# Editing a helical minibinder against L-fuculose phosphate aldolase

A lone phenylalanine stood among the leucines and isoleucines of a largely helical site on the target, L-fuculose phosphate aldolase from *Methanocaldococcus jannaschii*. The binder was a 72-residue protein with three helices. All structures and binding outcomes described here were computed, and none was measured in an assay.

Target sequence: MDKKQFIKICRKLYDRKYVVGSGGNVSVKEGDKIYLTPTGSILGFLKEDDIAEMDLDGNVIKGKPTSEKNLHLMIYRKRNDINAIIHTHSLISTFLSTINKEIELLTPEGKIFLKKIGYVDYYEAGSLKLAEETAKRDEDVIILKNHGVVCLGKDLIDAYIKVEVLEEQAKLTLLNLLVKK

Starting binder: NKRDEMLARIVRRKQAAFGKRKKEIDEEGPPTPEQVMELFDMATDIISIIQAVEDMELRNELWNELYRRIMS

Predicted complex (target, then binder):
């Protein structure tokens, strides 16, 4: 697993303000092992040795994985095509979902990279119910209403592109609302 | 709690300023790109402050109020 790339992506998410404080989490699956951000970490300050590890049975191998470990695990167990998961608290995406406004796909990048956006009702962060309901979705981009977003990828770069593109679609959706009338 | 009450007062003042500014812009005709970005910046500032409100019901109320002003 490319730990330097993992750390670089975590730092980019923090620098772009997709996560604030200790919010957000990232994982990569390689073979039967999952590498995850640890609980309570600040993504912008993360170091390679801080990366937690667990297996596909949920046994912790190294460190203390994110409080959302079950969310990541359950998706990987249902989706063999997914090897990276990024969860963020993208501001505009979360706002729109809370007011029940769907994010529009307004650019070619939105249509190509996001294809279809899934929505999951509000459930308590870290709860098994949140993990279960999210893992039922077939989409690669899933809005957790009143919470944040989850972007799935074949690799970490693919997942990151979806995070960036999704929040840009959310911003364009908000701009459209301000122009209409 | 007192922190949420203070945040709500700040938000409601900013929402009123947003509503007033939007009305002024709308009365001038279609907004310019600069005016749209002004409203966008005001809205995102308000959204970010509301995200810090701990009581979920109050947070949702404040976000929905902002949405009503956006659509007014």
């Amino acid at each position: 697993m490319d730990k330097k790339q993992f750390i670089k992506i975590c730092r980019k998410l923090y620098d772009r303000k997709y996560v604030v404080g200790s919010g957000g989490n990232v994982s990569v699956k390689e073979g039967d092992k999952i590498y995850l951000t640890p609980t309570g970490s600040i993504l912008g300050f993360l170091k390679e040795d801080d990366i937690a590890e667990m297996d596909l049975d949920g046994n912790v191998i190294k460190g203390k994985p994110t409080s959302e470990k079950n969310l990541h695990l359950m998706i990987y167990r249902k989706r063999n095509d997914i090897n990276a998961i990024i969860h963020t608290h993208s501001l505009i995406s979360t706002f729109l979902s809370t007011i029940n406004k769907e994010i529009e796909l307004l650019t070619p990048e939105g249509k190509i990279f996001l294809k279809k956006i899934g929505y999951v009702d509000y459930y308590e962060a870290g709860s098994l119910k949140l993990a279960e309901e999210t893992a039922k979705r077939d989409e690669d981009v899933i809005i957790l209403k009143n919470h944040g977003v989850v972007c799935l990828g074949k690799d970490l770069i693919d997942a990151y592109i979806k995070v960036e593109v999704l929040e840009e679609q959310a911003k364009l959706t908000l701009l459209n609302l301000l122009v209409k009338k | 709690n007192k922190r949420d009450e203070m945040l709500a007062r700040i938000v409601r003042r900013k929402q009123a300023a947003f509503g007033k500014r939007k009305k002024e812009i709308d009365e001038e005709g279609p907004p310019t790109p600069e005016q749209v970005m002004e409203l966008f910046d005001m809205a995102t500032d308000i959204i970010s402050i509301i995200q810090a409100v701990e009581d979920m019901e109050l947070r949702n109320e404040l976000w929905n109020e902002l949405y009503r002003r956006i659509m007014s």

Initially, binder Phe40 and Ile47 in helix 2 lay against target Leu174 and Leu91, respectively, among other neighbours, while binder Trp63 in helix 3 met target Phe95. Each round edited the best design so far, called the parent sequence.

## Phe18→Ala/Val36→Leu/Ile47→Tyr/Ser48→Leu

When Phe18→Ala/Val36→Leu/Ile47→Tyr/Ser48→Leu was introduced, the predicted complex was far weaker. The original side chains had touched target Leu178, Val179, Leu91 and Phe95, but the variant could not be placed reliably. Lost packing in helix 1 or crowding along helix 2 may have been responsible.

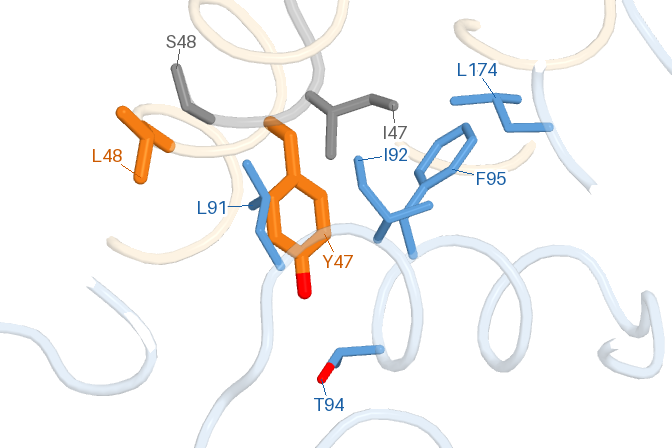
Ile47→Tyr/Ser48→Leu near target Leu91 and Phe95, with old side chains gray, new ones orange and target residues blue. Each close-up shows one of several predicted models, with close polar atoms joined by dashes; the text follows the consensus of the predictions, so the two can differ.

## Gln51→Met/Tyr67→Ile

Gln51→Met/Tyr67→Ile was a predicted loss for binding. In helix 2, residue 51 exchanged target Leu91 for Thr94, while residue 67 in helix 3 kept target Ile99. Contacts elsewhere were both gained and lost, and neither edit could be blamed alone.

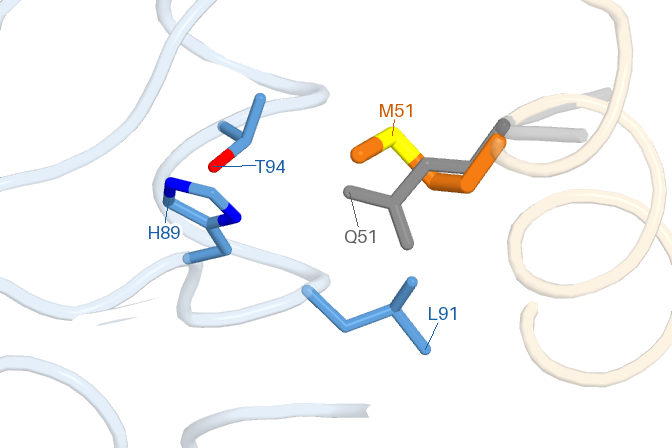
Gln51→Met beside target His89, Leu91 and Thr94.

## Ile49→Thr

Tighter binding was computed for Ile49→Thr, which entered the parent sequence. This helix 2 position had no persistent target contact before or after, and binder Thr44 and Ser48 loosened from target Ile92 and Leu91. The contacts did not explain the gain.

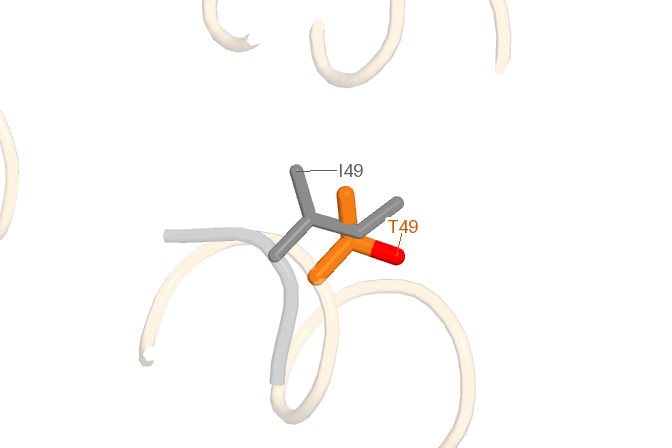
Ile49→Thr, with no target residue near enough to draw.

## Met56→Glu

The complex bearing Met56→Glu was predicted to be looser than with the parent sequence. In helix 3, methionine had rested against target Tyr122, whereas glutamate hydrogen-bonded to target Asn146. That bond perhaps failed to repay the lost packing and the cost of desolvating a charge.

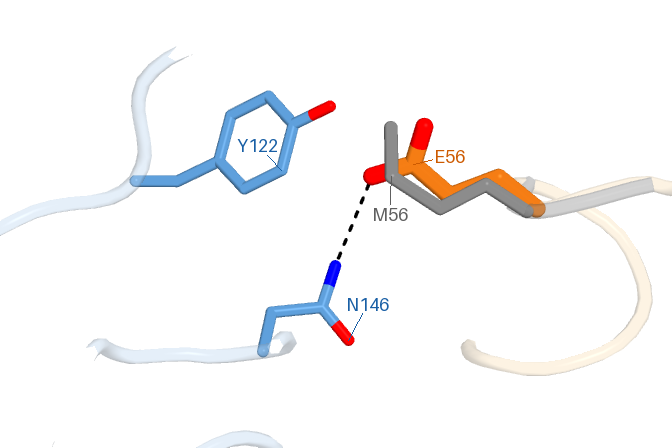
Met56→Glu with target Tyr122 and Asn146.

## Gly19→Ala/Asp26→His/Ser48→Thr/Asn60→Val

With Gly19→Ala/Asp26→His/Ser48→Thr/Asn60→Val introduced, modelled binding was about the same, and the edits were set aside. Unlike aspartate, His26 in helix 1 hydrogen-bonded to the target backbone at Leu178 and Lys181. The other edited positions changed little in their contacts, so the added bonds brought no evident net benefit.

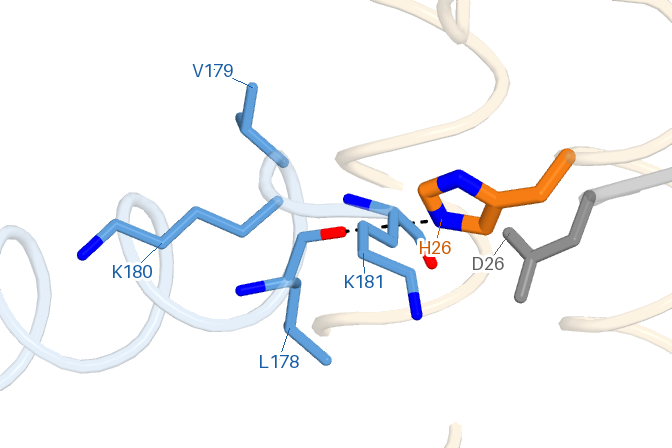
Asp26→His beside target Leu178 through Lys181.

## Trp63→Phe

Trp63→Phe was binding-neutral in the prediction and was not retained. The smaller ring lost target Thr94 but kept Phe95 and Thr98, suggesting that a single aromatic ring covered this patch adequately.

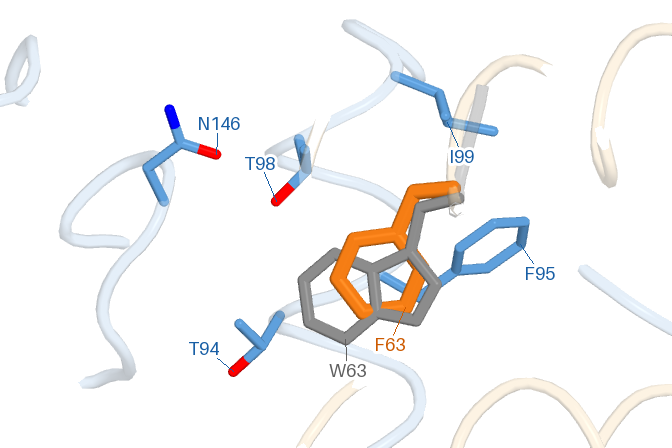
Trp63→Phe near target Thr94, Phe95 and Thr98.

## Thr44→Phe/Asn60→Tyr

Weaker binding was computed for Thr44→Phe/Asn60→Tyr. Binder Phe44 pressed against target Leu91 and Ile92, which threonine had only grazed, and Tyr60 in helix 3 stayed on target Thr98. The added contact did not explain the loss, although either bulky ring may have strained the fit.

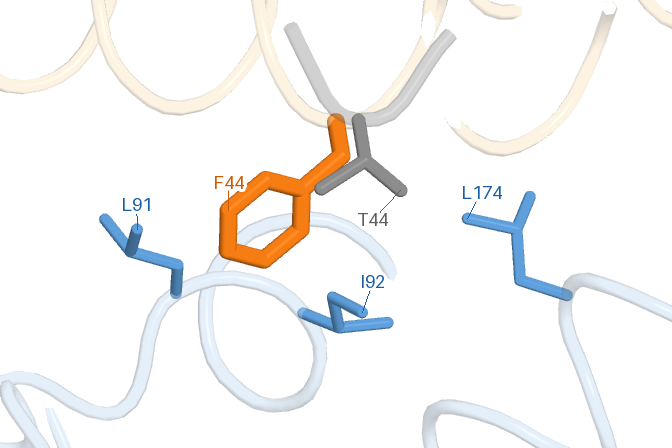
Thr44→Phe with target Leu91, Ile92 and Leu174.

## Leu39→Met/Gln51→Trp/Asn60→Ser/Met71→Ile

The complex bearing Leu39→Met/Gln51→Trp/Asn60→Ser/Met71→Ile was expected to be about as tight as with the parent sequence, which was kept. Binder Trp51 spread across target His89, Leu91, Thr94, Asn146 and His147, but gave up glutamine's hydrogen bond to the His89 backbone. Binder Ser60 scarcely reached target Thr98, while positions 39 and 71 kept their neighbours. Gains and losses may have cancelled.

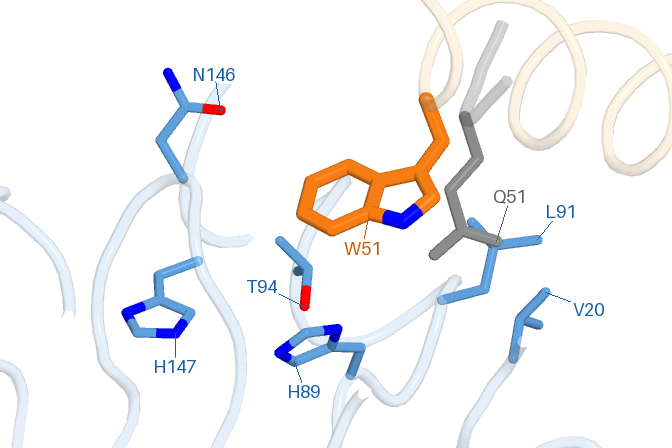
Gln51→Trp among target His89, Leu91, Thr94, Asn146 and His147.

## Phe40→Leu/Gln51→Arg/Asp55→Asn/Glu61→Arg

When Phe40→Leu/Gln51→Arg/Asp55→Asn/Glu61→Arg was introduced, predicted binding hardly changed, and the parent sequence stood. Binder Leu40 held target Leu174 and Leu178 but lost Lys171 and Leu175, the latter now reached by binder Val36. Binder Arg51 reproduced glutamine's contacts, and positions 55 and 61 still made no lasting ones.

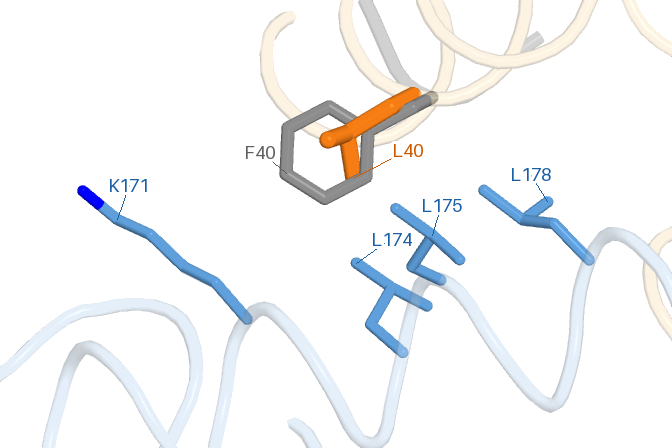
Phe40→Leu near target Lys171, Leu174, Leu175 and Leu178.

## Phe40→Val/Thr44→Met/Asn60→Lys/Trp63→Leu

Phe40→Val/Thr44→Met/Asn60→Lys/Trp63→Leu was a large predicted loss for binding. The binder shifted: its Val40 only brushed the target, its Met44 met target Leu175, and its Leu63 slid toward target Leu91 and Ile92. Binder Lys60 kept target Thr98, but binder Lys22 approached the like-charged target Lys181. Removing both aromatic rings plausibly unseated the helices, though no edit was isolated.

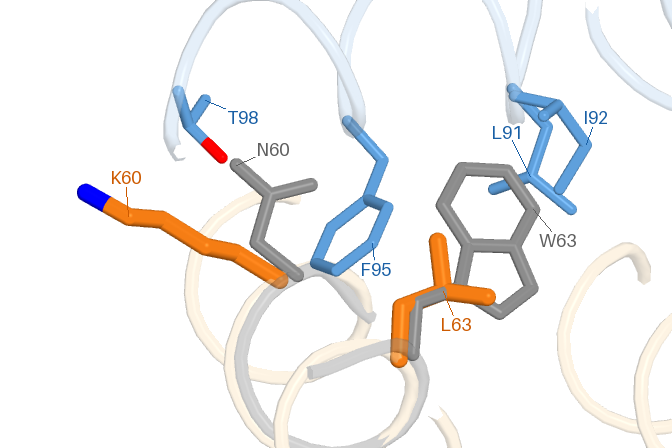
Trp63→Leu/Asn60→Lys near target Leu91, Ile92, Phe95 and Thr98, with the old binder laid onto the new pose.

## Asn60→Val/Trp63→Tyr

Slightly tighter binding was computed for Asn60→Val/Trp63→Tyr, and both edits were carried forward. Both residues touched target Thr98, and the tyrosine kept target Phe95 while losing Thr94. Elsewhere, binder Ser48 reached target Leu91, binder Ile70 reached Phe95, and binder Tyr67 hydrogen-bonded to target Lys101. The pair may have seated the helices more snugly.

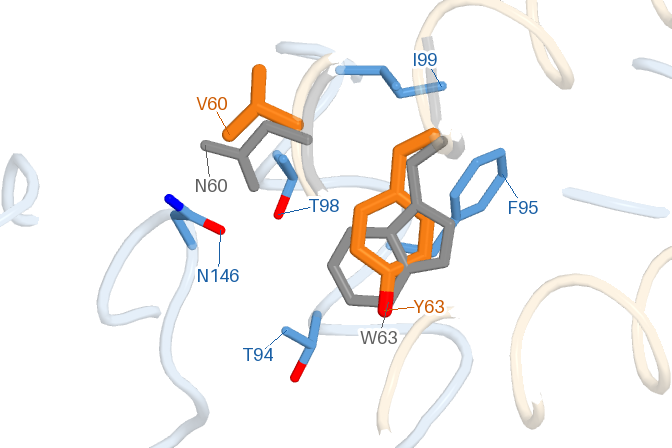
Trp63→Tyr/Asn60→Val beside target Phe95 and Thr98.

## Asp26→His/Gln51→Arg/Asn64→His/Ser72→Ala

The complex bearing Asp26→His/Gln51→Arg/Asn64→His/Ser72→Ala was predicted to be slightly tighter, and this variant became the parent sequence. Binder His26 hydrogen-bonded to the backbone of target Leu178 and lay against Lys180 and Lys181. In helix 3, His64 settled onto target Ile99, which asparagine had only skimmed. Binder Arg51 preserved the bond to target His89, the terminal Ala72 grazed target Lys181, and binder Tyr67 lost target Lys101. No single edit could be credited.

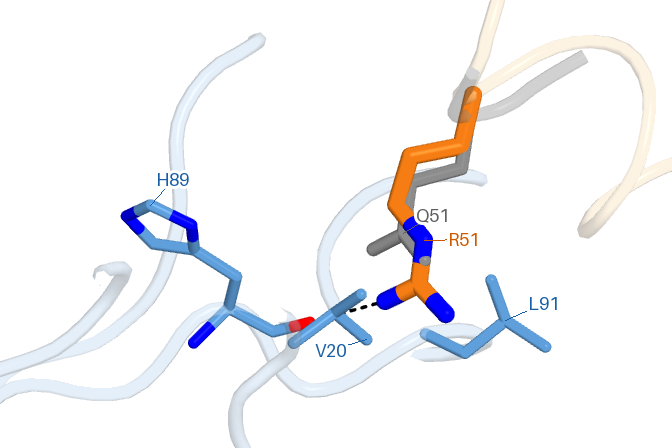
Gln51→Arg with target Val20, His89 and Leu91.

## Thr44→Val

When Thr44→Val was introduced, modelled affinity was essentially unchanged, so threonine stayed. Both similarly sized side chains lightly touched target Leu91 and Ile92, suggesting that the hydroxyl mattered little.

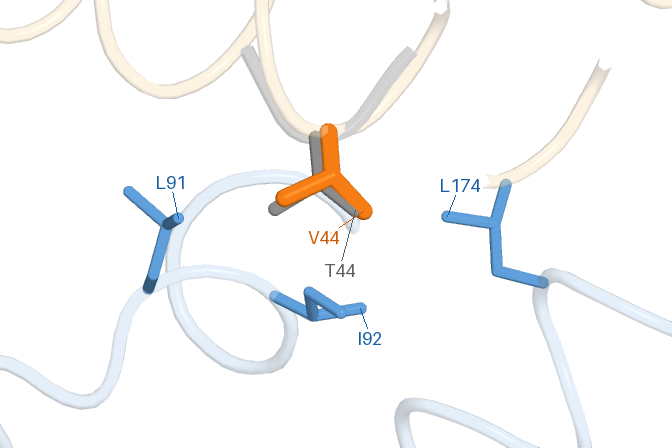
Thr44→Val near target Leu91, Ile92 and Leu174.

## Tyr63→Phe

Tyr63→Phe was a slight predicted loss for binding. Both rings met target Phe95 and Thr98, although binder His26 lost its packing against target Lys181. The hydroxyl seemed mildly useful, but the local contacts did not show why.

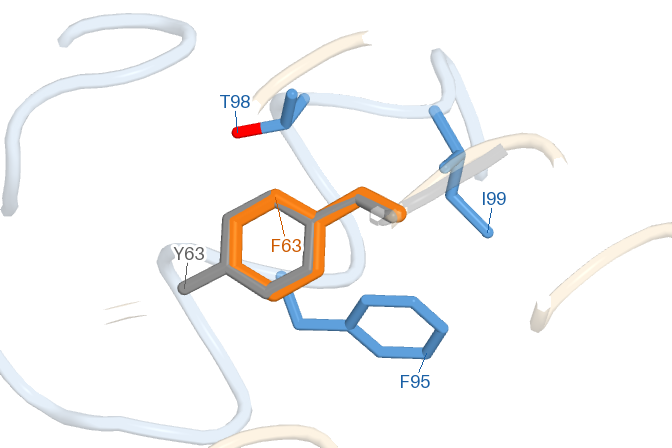
Tyr63→Phe beside target Phe95, Thr98 and Ile99.

## His26→Glu

Nearly unaltered binding was computed for His26→Glu, and histidine was kept. Glutamate surrendered the bond to target Leu178 and only skimmed Lys181. Either histidine's contacts contributed little, or new ones from binder His64, Tyr67 and Ala72 compensated.

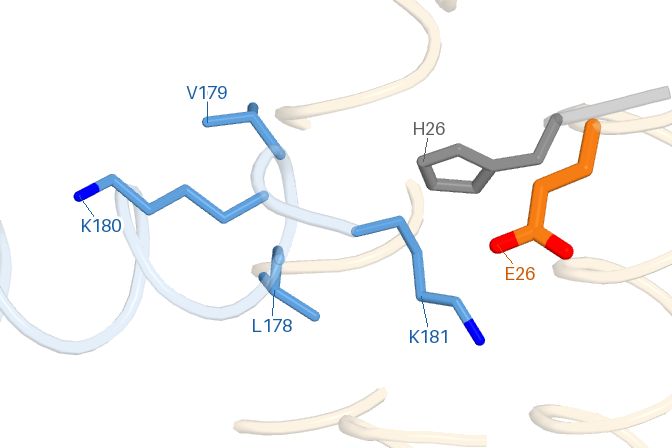
His26→Glu alongside target Leu178 through Lys181.

## The final design and what the predictions favored

The best design carried Asp26→His/Ile49→Thr/Gln51→Arg/Asn60→Val/Trp63→Tyr/Asn64→His/Ser72→Ala. It was predicted to bind far better than the starting binder, and its interface was modelled with confidence.

Final binder: NKRDEMLARIVRRKQAAFGKRKKEIHEEGPPTPEQVMELFDMATDIISTIRAVEDMELRVELYHELYRRIMA

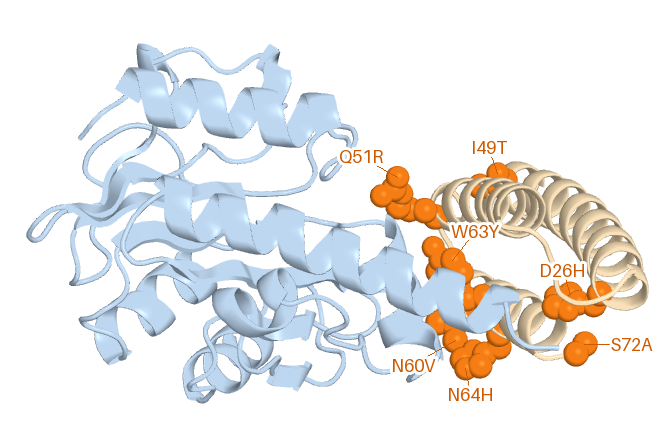
The final complex, with the target pale blue, the binder pale orange and side chains differing from the start as orange spheres.

The predictions favored a mainly hydrophobic face covering two target patches. Binder Phe18, Val36, Leu39, Phe40 and Ile70 gathered around target Leu178 and its neighbours, while binder Ile47, Tyr63 and Leu66 surrounded target Phe95. Binder position 63 suited an aromatic ring, with tyrosine slightly preferred, and position 40 suited a large hydrophobe, with leucine tolerated in one combination.

At the binder's rim, the predictions favored methionine over glutamate at 56, and accepted glutamine or arginine at 51, threonine or valine at 44, and valine at 60. Threonine was preferred at 49 despite lacking direct contact. The predictions argued against combinations that shrank both 40 and 63, put rings at both 44 and 60, or removed Phe18 while enlarging helix 2 residues. Extra contacts alone were an unreliable guide to predicted affinity.